The target is a GCN5-related N-acetyltransferase from Bifidobacterium, possibly one domain of it. The site spans the N-terminal strands and a neighbouring helix, and the binder is a 126-residue nanobody. All structures and binding effects described here are computed, and none is measured.

Target sequence: MAVHLLAFDGNRAVATCRFYADPDHSDQPGRYVIARLAVLPDAQGRGIGSQLLADAERRIAHSGGTIAAVHSENDHYKFYERRGYQLTDELYDDGRHGWLIKALI

Starting nanobody: QVQLVESGGGLVQAGGSLRLSCAVSGRTFSDLGFGWFRQAPGKEREFVAGIDWTGFIRYVADSAKGRFTISRDNAKNSVYLQMDSLKPEDTALYYCAAARRGSYYALYRAADYDYWGQGTQVTVSS

Computed backbone of the complex, before any changes:
Amino acid sequence: MAVHLLAFDGNRAVATCRFYADPDHSDQPGRYVIARLAVLPDAQGRGIGSQLLADAERRIAHSGGTIAAVHSENDHYKFYERRGYQLTDELYDDGRHGWLIKALI
Amino acid sequence: QVQLVESGGGLVQAGGSLRLSCAVSGRTFSDLGFGWFRQAPGKEREFVAGIDWTGFIRYVADSAKGRFTISRDNAKNSVYLQMDSLKPEDTALYYCAAARRGSYYALYRAADYDYWGQGTQVTVSS
């Protein structure tokens, strides 16, 4: 089951993501994916994306999750690395995108 | 203690809309996060939508994404579920639930909610 998160500015949804238990890494039972993090262009630069990511992480941890995973394009690796994610060796398309993970506690 | 009273259910044709309301009393409304759950006969209770105590973060199940919107009105101590593009599969008893601020829960699991209403029936005919 996926849970969709929405961040609102007043009555307007300005950012979204979703999270779900990772079906492709069942040997890591506490692993969740956070996917499709997006912030509307006119709402970018206000920290909303990082707030939504942190909220997803807290909710995953509260549900007993221990690892958050994101699949990211390489021009966004720094965004996730600054927020405690580590790039894994699961890389694709000559490293143009890949999986990053963060231990949750 | 917190009391939750749902209303606004009823019979509606597929493709139609309903707005459910949840009147909240007994504790400061702004200290609570809220969720809507539903249960069809013979099925487990399932998450529909949730909203944190500020309204900044809202949560929607896959089955409701793009069709259902949760909201809160602090002035009226009320929580709403706007349901659009209704399908027969949406037929269920709909519950409003609340959780305390500071007991920061996932808001998508029934076990994370401390207070529950008695439910309002939604029936969608084809």

Numbering is sequential along each chain, with no antibody scheme. Replacements are always in the binder, and each mutant is made from and compared with the incumbent, the best design so far.

In p.Arg58Tyr/p.Arg109Glu, two binder arginines change. Arg58 in CDR2 pairs its backbone with target Leu6 and rests on target Phe8, while Arg109 in CDR3 hydrogen-bonds to the backbone of target His62. With these replacements, the modelled complex seems far more loosely bound. No reliable pose emerges, and either lost arginine could be responsible.

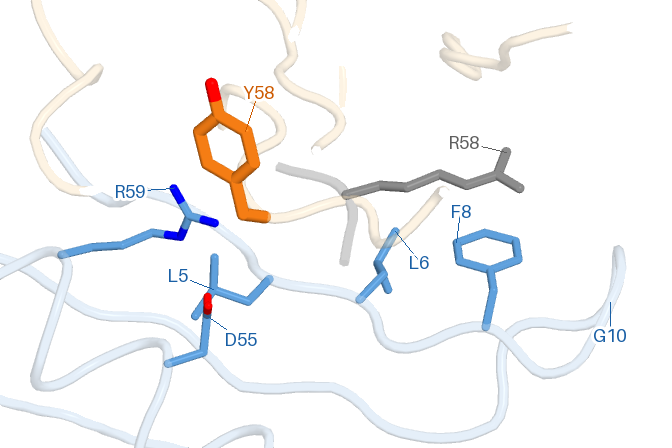
Binder p.Arg58Tyr near target Leu6 and Phe8, laid onto the earlier pose, with the old side chain gray, the new one orange and target residues blue. In every panel, a dashed line is a polar contact in that particular model; the text follows the consensus of the predictions, so the two can differ.

The mutant p.Tyr108Ile replaces a CDR3 ring that lies against target Val3 and Phe19 and hydrogen-bonds to target Ser63. Carrying it, the binder is predicted to bind about like the incumbent, which stays. Isoleucine keeps only the Val3 contact, suggesting that the ring and its hydroxyl are dispensable.

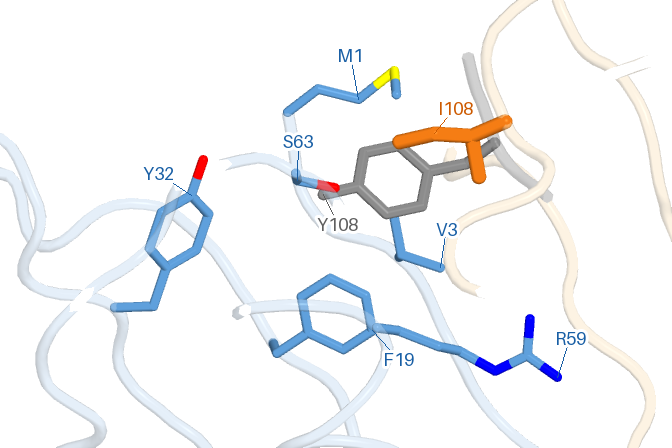
Binder p.Tyr108Ile near target Val3, Phe19 and Ser63.

The mutant p.Tyr105Asn/p.Ala106Asp/p.Tyr108Arg/p.Ala110Ser alters that same Tyr108 and three CDR3 neighbours. Tyr105 leans on target His62 and makes a backbone hydrogen bond to target Arg59, Ala106 grazes the helix, and Ala110 has no steady partner. If the binder takes these on, its predicted engagement is severely impaired. The pose becomes uncertain, perhaps partly because a charge at 108 suits a nonpolar patch poorly.

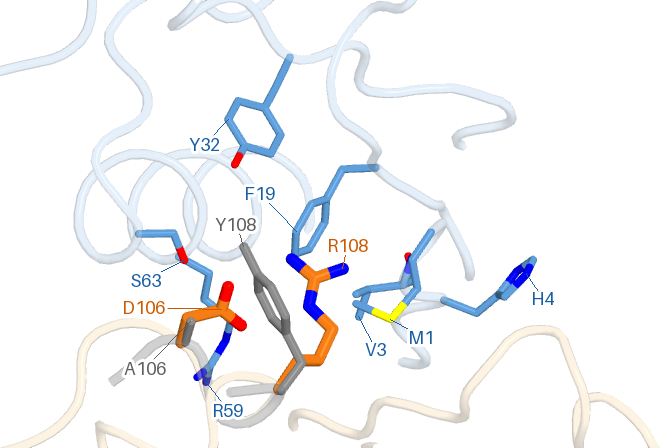
Binder p.Tyr108Arg/p.Ala106Asp near target Val3, Phe19 and Arg59, laid onto the earlier pose.

With p.Tyr59Phe, CDR2 loses the hydroxyl of a ring that sits against target Leu5 and Arg59 and hydrogen-bonds to the latter. The computed binding outlook is positive, and this becomes the incumbent. Phenylalanine keeps the packing, and binder Ala106 gains a backbone hydrogen bond to target Arg59. That arginine may be better served here by the CDR3 backbone than by the hydroxyl.

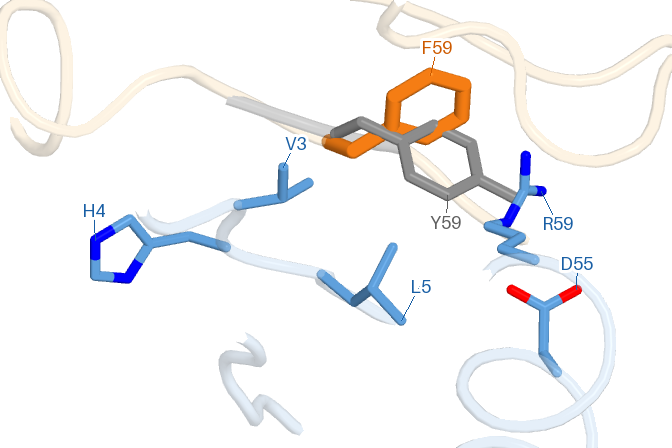
Binder p.Tyr59Phe near target Leu5 and Arg59.

In p.Ile57Lys/p.Arg58Phe/p.Ala106Leu/p.Tyr108Phe, both contact loops change. Binder Ile57 touches target Ala7 and Asp55, Arg58 lies along target Leu6 and Phe8, Ala106 meets target Arg59 and His62, and Tyr108 reaches target Met1, Val3, Phe19 and Ser63. With these, the predicted complex seems much looser. It has no dependable pose. Lost CDR2 packing or crowding at 106 could explain this, but neither is isolated.

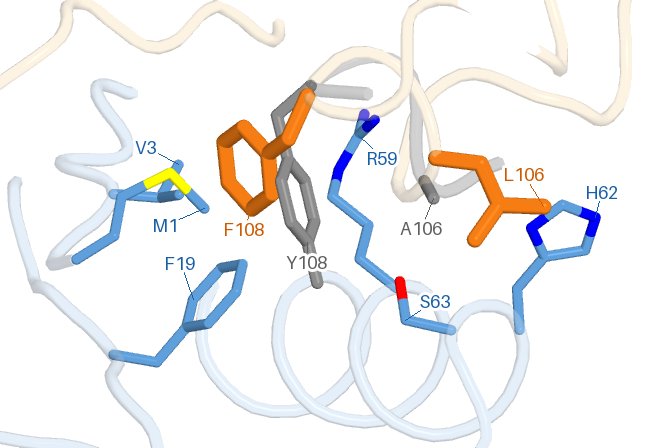
Binder p.Tyr108Phe/p.Ala106Leu near target Val3, Phe19 and His62, laid onto the earlier pose.

The pair p.Phe56Gln/p.Ala106Gly alters binder Phe56, which covers target Ala7 and pairs with the backbone of target Phe8, and Ala106, which sits by target Arg59 and His62. Carrying both, the binder is expected to bind far worse than the incumbent. Its placement is unresolved. Backbone bonds remain chemically possible, so lost nonpolar surface or a more flexible CDR3 may be the cause.

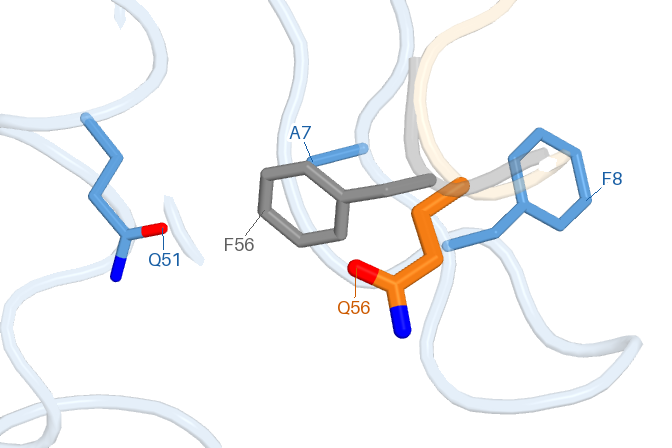
Binder p.Phe56Gln near target Ala7, Phe8 and Gln51, laid onto the earlier pose.

The mutant p.Phe59Leu/p.Leu107Gly/p.Tyr108Ala shrinks three binder side chains. Phe59 rests on target Leu5 and Arg59, Leu107 only brushes that arginine, and Tyr108 covers the patch around target Val3. If the binder takes these on, its predicted engagement is enhanced, and all three are carried forward. Binder Leu59 keeps the ring's partners and adds target Val3, which Ala108 also touches. Binder Asp52 forms a salt bridge with target Arg59, although it nears the like-charged target Asp55, and binder Tyr105 loses its backbone bond. Less bulk may let the loops settle differently, but the credit is shared.

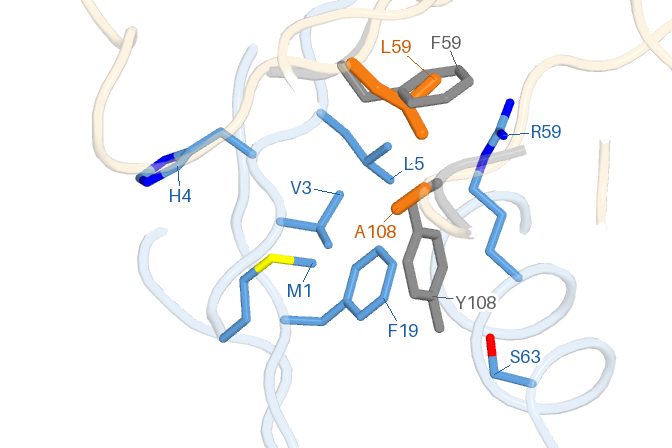
Binder p.Phe59Leu/p.Tyr108Ala near target Val3, Leu5 and Arg59.

In p.Gly33Ala/p.Leu59Tyr/p.Ala108Tyr/p.Asp112Asn, tyrosines return to two positions that touch target Val3. Binder Gly33 in CDR1 has no steady contact, and Asp112 hydrogen-bonds to target His62. The predicted outlook is strongly negative. No pose is trustworthy, and the restored bulk is only one possible cause.

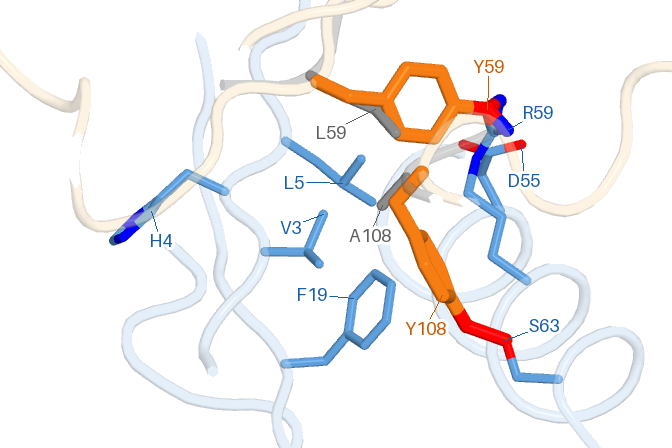
Binder p.Leu59Tyr/p.Ala108Tyr near target Val3, Leu5 and Phe19.

The mutant p.Gly55Val/p.Ile57Leu/p.Leu59Thr/p.Asp112Gly mostly concerns CDR2. Binder Gly55 skims target Phe8, Ile57 meets target Ala7 and Asp55, Leu59 spans target Val3, Leu5 and Arg59, and Asp112 bonds to target His62. With these, the modelled complex seems far less tightly held. It lacks a settled pose. Threonine may be too short and polar for position 59, or valine may strain the turn at 55.

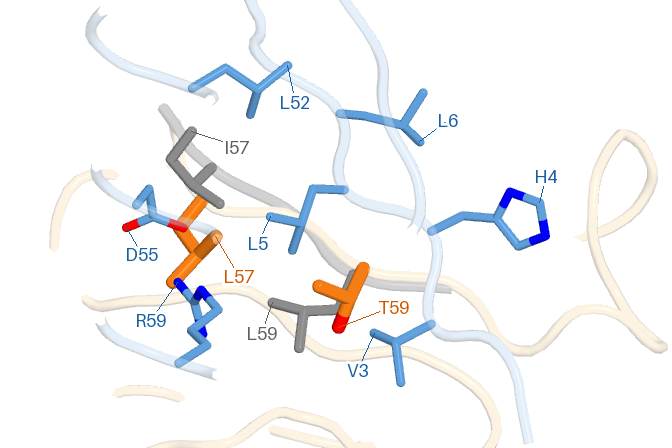
Binder p.Ile57Leu/p.Leu59Thr near target Leu5, Asp55 and Arg59, laid onto the earlier pose.

On its own, p.Leu59Tyr changes just the side chain facing target Val3, Leu5 and Arg59. Carrying it, the binder is predicted to bind far worse than the incumbent. This replacement alone is enough to leave the pose in doubt. Since the starting design accommodates tyrosine here, the difficulty probably depends on the surrounding CDR3.

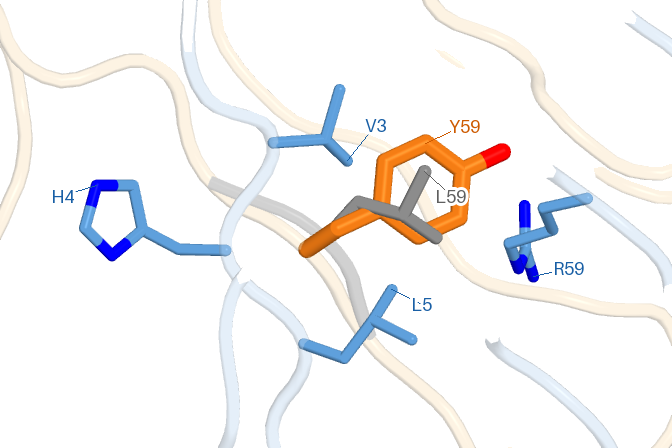
Binder p.Leu59Tyr near target Val3, Leu5 and Arg59.

The pair p.Ala106Ser/p.Ala108Leu enlarges binder Ala106, whose backbone bonds to target Arg59, and Ala108, which touches target Val3. If the binder adopts both, its engagement is expected to be enhanced, and this is the new incumbent. Ser106 keeps the bond and nestles against target Arg59 and His62, while Leu108 reaches target Phe19 as well as Val3. Binder Asp62 gains contact with target Ala2, and binder Val60 stops leaning on target His4. Binder Asp52 loses both its salt bridge and its close approach to target Asp55. Fuller CDR3 packing plausibly outweighs the losses.

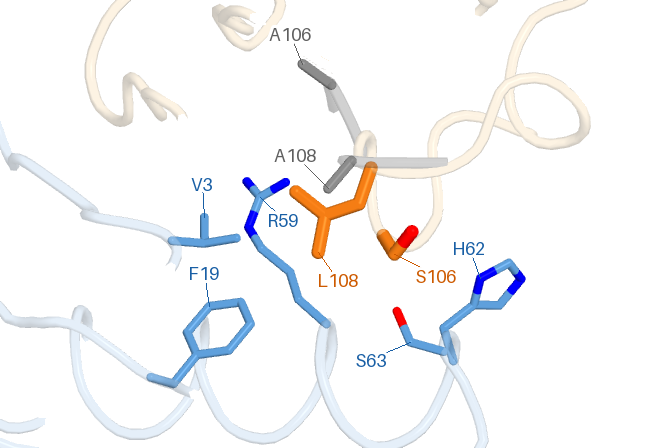
Binder p.Ala106Ser/p.Ala108Leu near target Val3, Phe19 and Arg59, with the old binder laid onto the new pose.

With p.Tyr104Val, CDR3 gives up a ring that only grazes target Arg59. The computed outlook is negative. Valine settles against target His62, and binder Arg109 gains a hydrogen bond to the same histidine, so the contacts do not explain the decline.

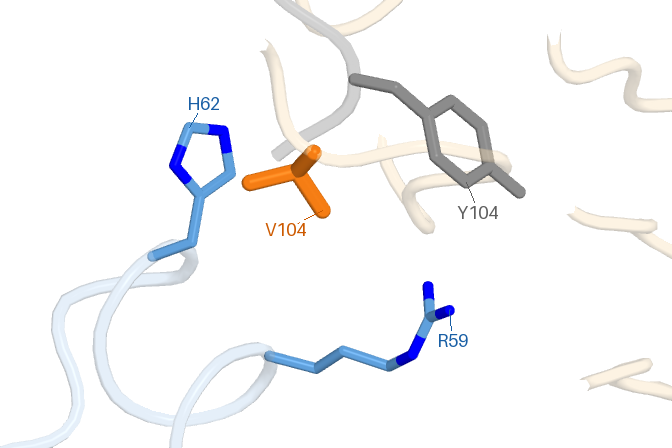
Binder p.Tyr104Val near target Arg59 and His62.

The mutant p.Leu59Tyr/p.Tyr104Val/p.Tyr105Asn/p.Arg109Tyr combines the replacements just seen at 59 and 104 with two more. Binder Tyr105 rests on target His62, which Arg109 only brushes. With all four, the predicted complex seems more tightly bound, and it becomes the incumbent. Binder Tyr59 lies against target Leu5 and Arg59, Val104 takes over at target His62 as Asn105 nearly lets go, and Tyr109 contacts target Ser63. Binder Val60 leans on target His4 again. Two replacements that each lower predicted binding alone thus belong to a gain, perhaps because the changes at 105 and 109 reshape CDR3 enough to accommodate them.

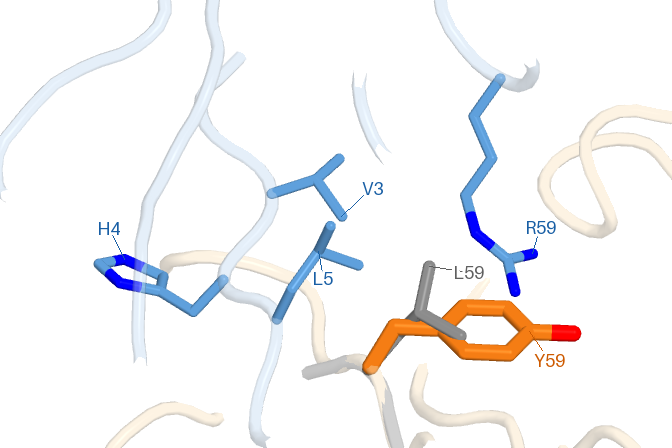
Binder p.Leu59Tyr near target Val3, Leu5 and Arg59.

The replacement p.Gly107Glu puts an acid where the binder only skims target Arg59. Carrying it, the binder is predicted to bind far worse than the incumbent. Yet Glu107 forms a salt bridge with that arginine, and binder Tyr59 and Asp112 gain hydrogen bonds to target Arg59 and His62, respectively. The contacts do not account for the loss, which may reflect the cost of stripping water from the charges or of losing glycine's flexibility.

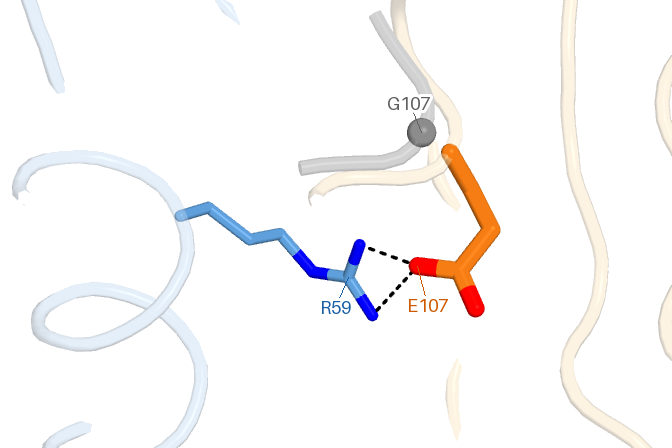
Binder p.Gly107Glu near target Arg59.

In p.Ile57Ser/p.Arg58Tyr/p.Ser103Tyr/p.Ser106Asn, binder Ile57 and Arg58 lie along the target strand from Leu6 to Phe8, Ser103 has no steady partner, and Ser106 fits against target Arg59 and His62. If the binder takes these on, its predicted engagement is greatly impaired. No clear pose remains, possibly because packing is disturbed in both loops at once.

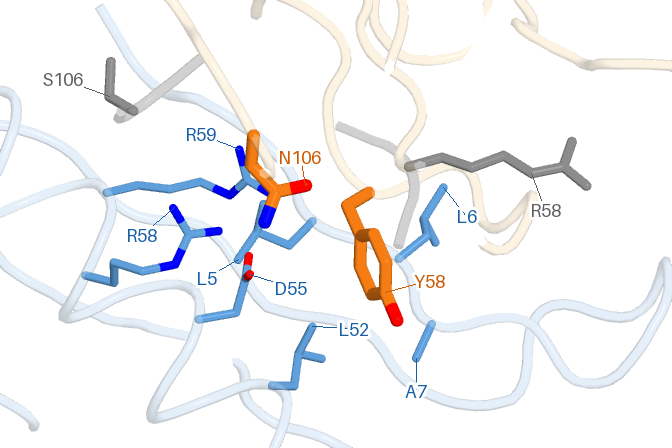
Binder p.Arg58Tyr/p.Ser106Asn near target Leu6, Asp55 and Arg59, laid onto the earlier pose.

The pair p.Arg58Leu/p.Asn105Arg removes the binder arginine that rests on target Phe8 and adds one where Asn105 glances off target His62. The modelled outlook is strongly negative. The binder cannot be placed with confidence. Leucine may cover Phe8 poorly, or the new charge may be unwelcome near target Arg59.

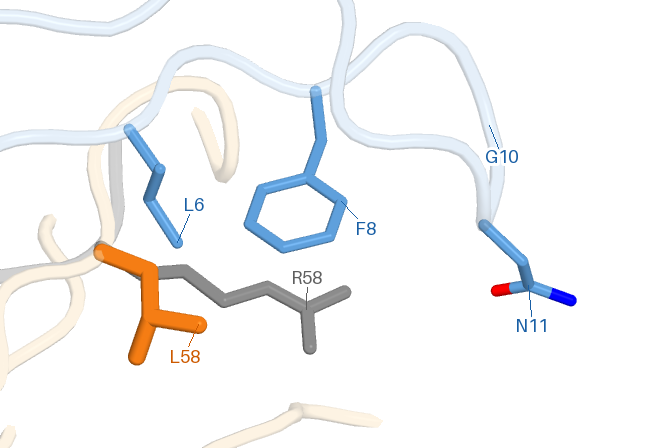
Binder p.Arg58Leu near target Leu6 and Phe8.

The mutant p.Arg58Glu/p.Val104Glu/p.Leu108Asp/p.Tyr109Met changes the binder residues lying against target Phe8, His62, the Val3 and Phe19 patch, and Ser63, respectively. With these, the computed complex seems far more loosely bound. No convincing pose appears. Three acids at packing positions are a likely burden, though their effects cannot be separated.

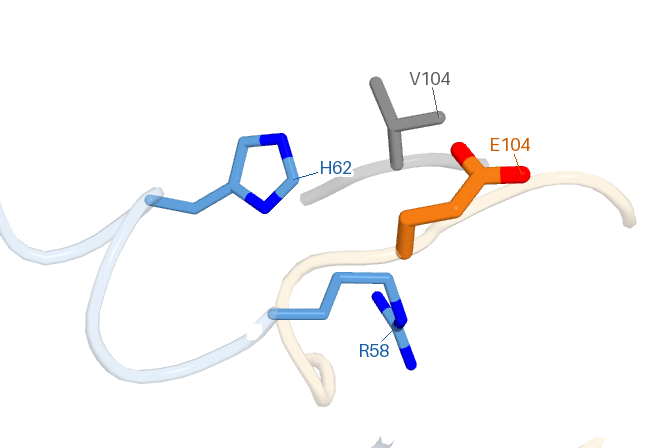
Binder p.Val104Glu near target Arg58 and His62, laid onto the earlier pose.

The best design overall is the incumbent, p.Tyr104Val/p.Tyr105Asn/p.Ala106Ser/p.Leu107Gly/p.Tyr108Leu/p.Arg109Tyr relative to the start, with position 59 back at tyrosine. It has a confidently modelled interface and is predicted to bind far better than the starting nanobody.

Final nanobody: QVQLVESGGGLVQAGGSLRLSCAVSGRTFSDLGFGWFRQAPGKEREFVAGIDWTGFIRYVADSAKGRFTISRDNAKNSVYLQMDSLKPEDTALYYCAAARRGSVNSGLYAADYDYWGQGTQVTVSS

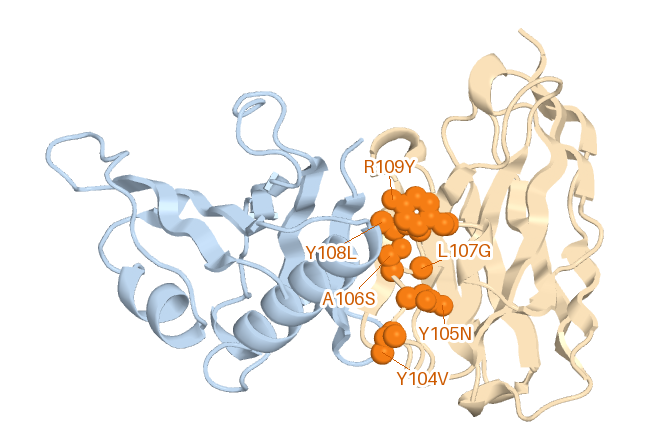
The whole final complex, with the target pale blue, the binder pale orange and side chains that differ from the start as orange spheres.

The predictions favor a binder that pairs along the target's N-terminal strand, with the backbones of binder Phe56, Arg58, Val60 and Asp62 bonded to target Phe8, Leu6, His4 and Ala2, respectively. Binder Phe56, Ile57 and Arg58 also supply packing and are best kept: every mutant altering them fares far worse, though always with other replacements present. Position 59 needs a sizeable, mostly nonpolar side chain against target Leu5 and Arg59, and the choice among leucine, phenylalanine and tyrosine appears to depend on CDR3.

In CDR3, the predictions favor a small residue at 106 with its backbone bonded to target Arg59, glycine at 107, and an aliphatic side chain such as leucine at 108 for target Val3 and Phe19. Val104 against target His62 and Tyr109 against target Ser63 are supported only together with Asn105 and Tyr59. They disfavor glutamate at 107 despite its salt bridge and, less certainly, charges at 108 or bulk at 106.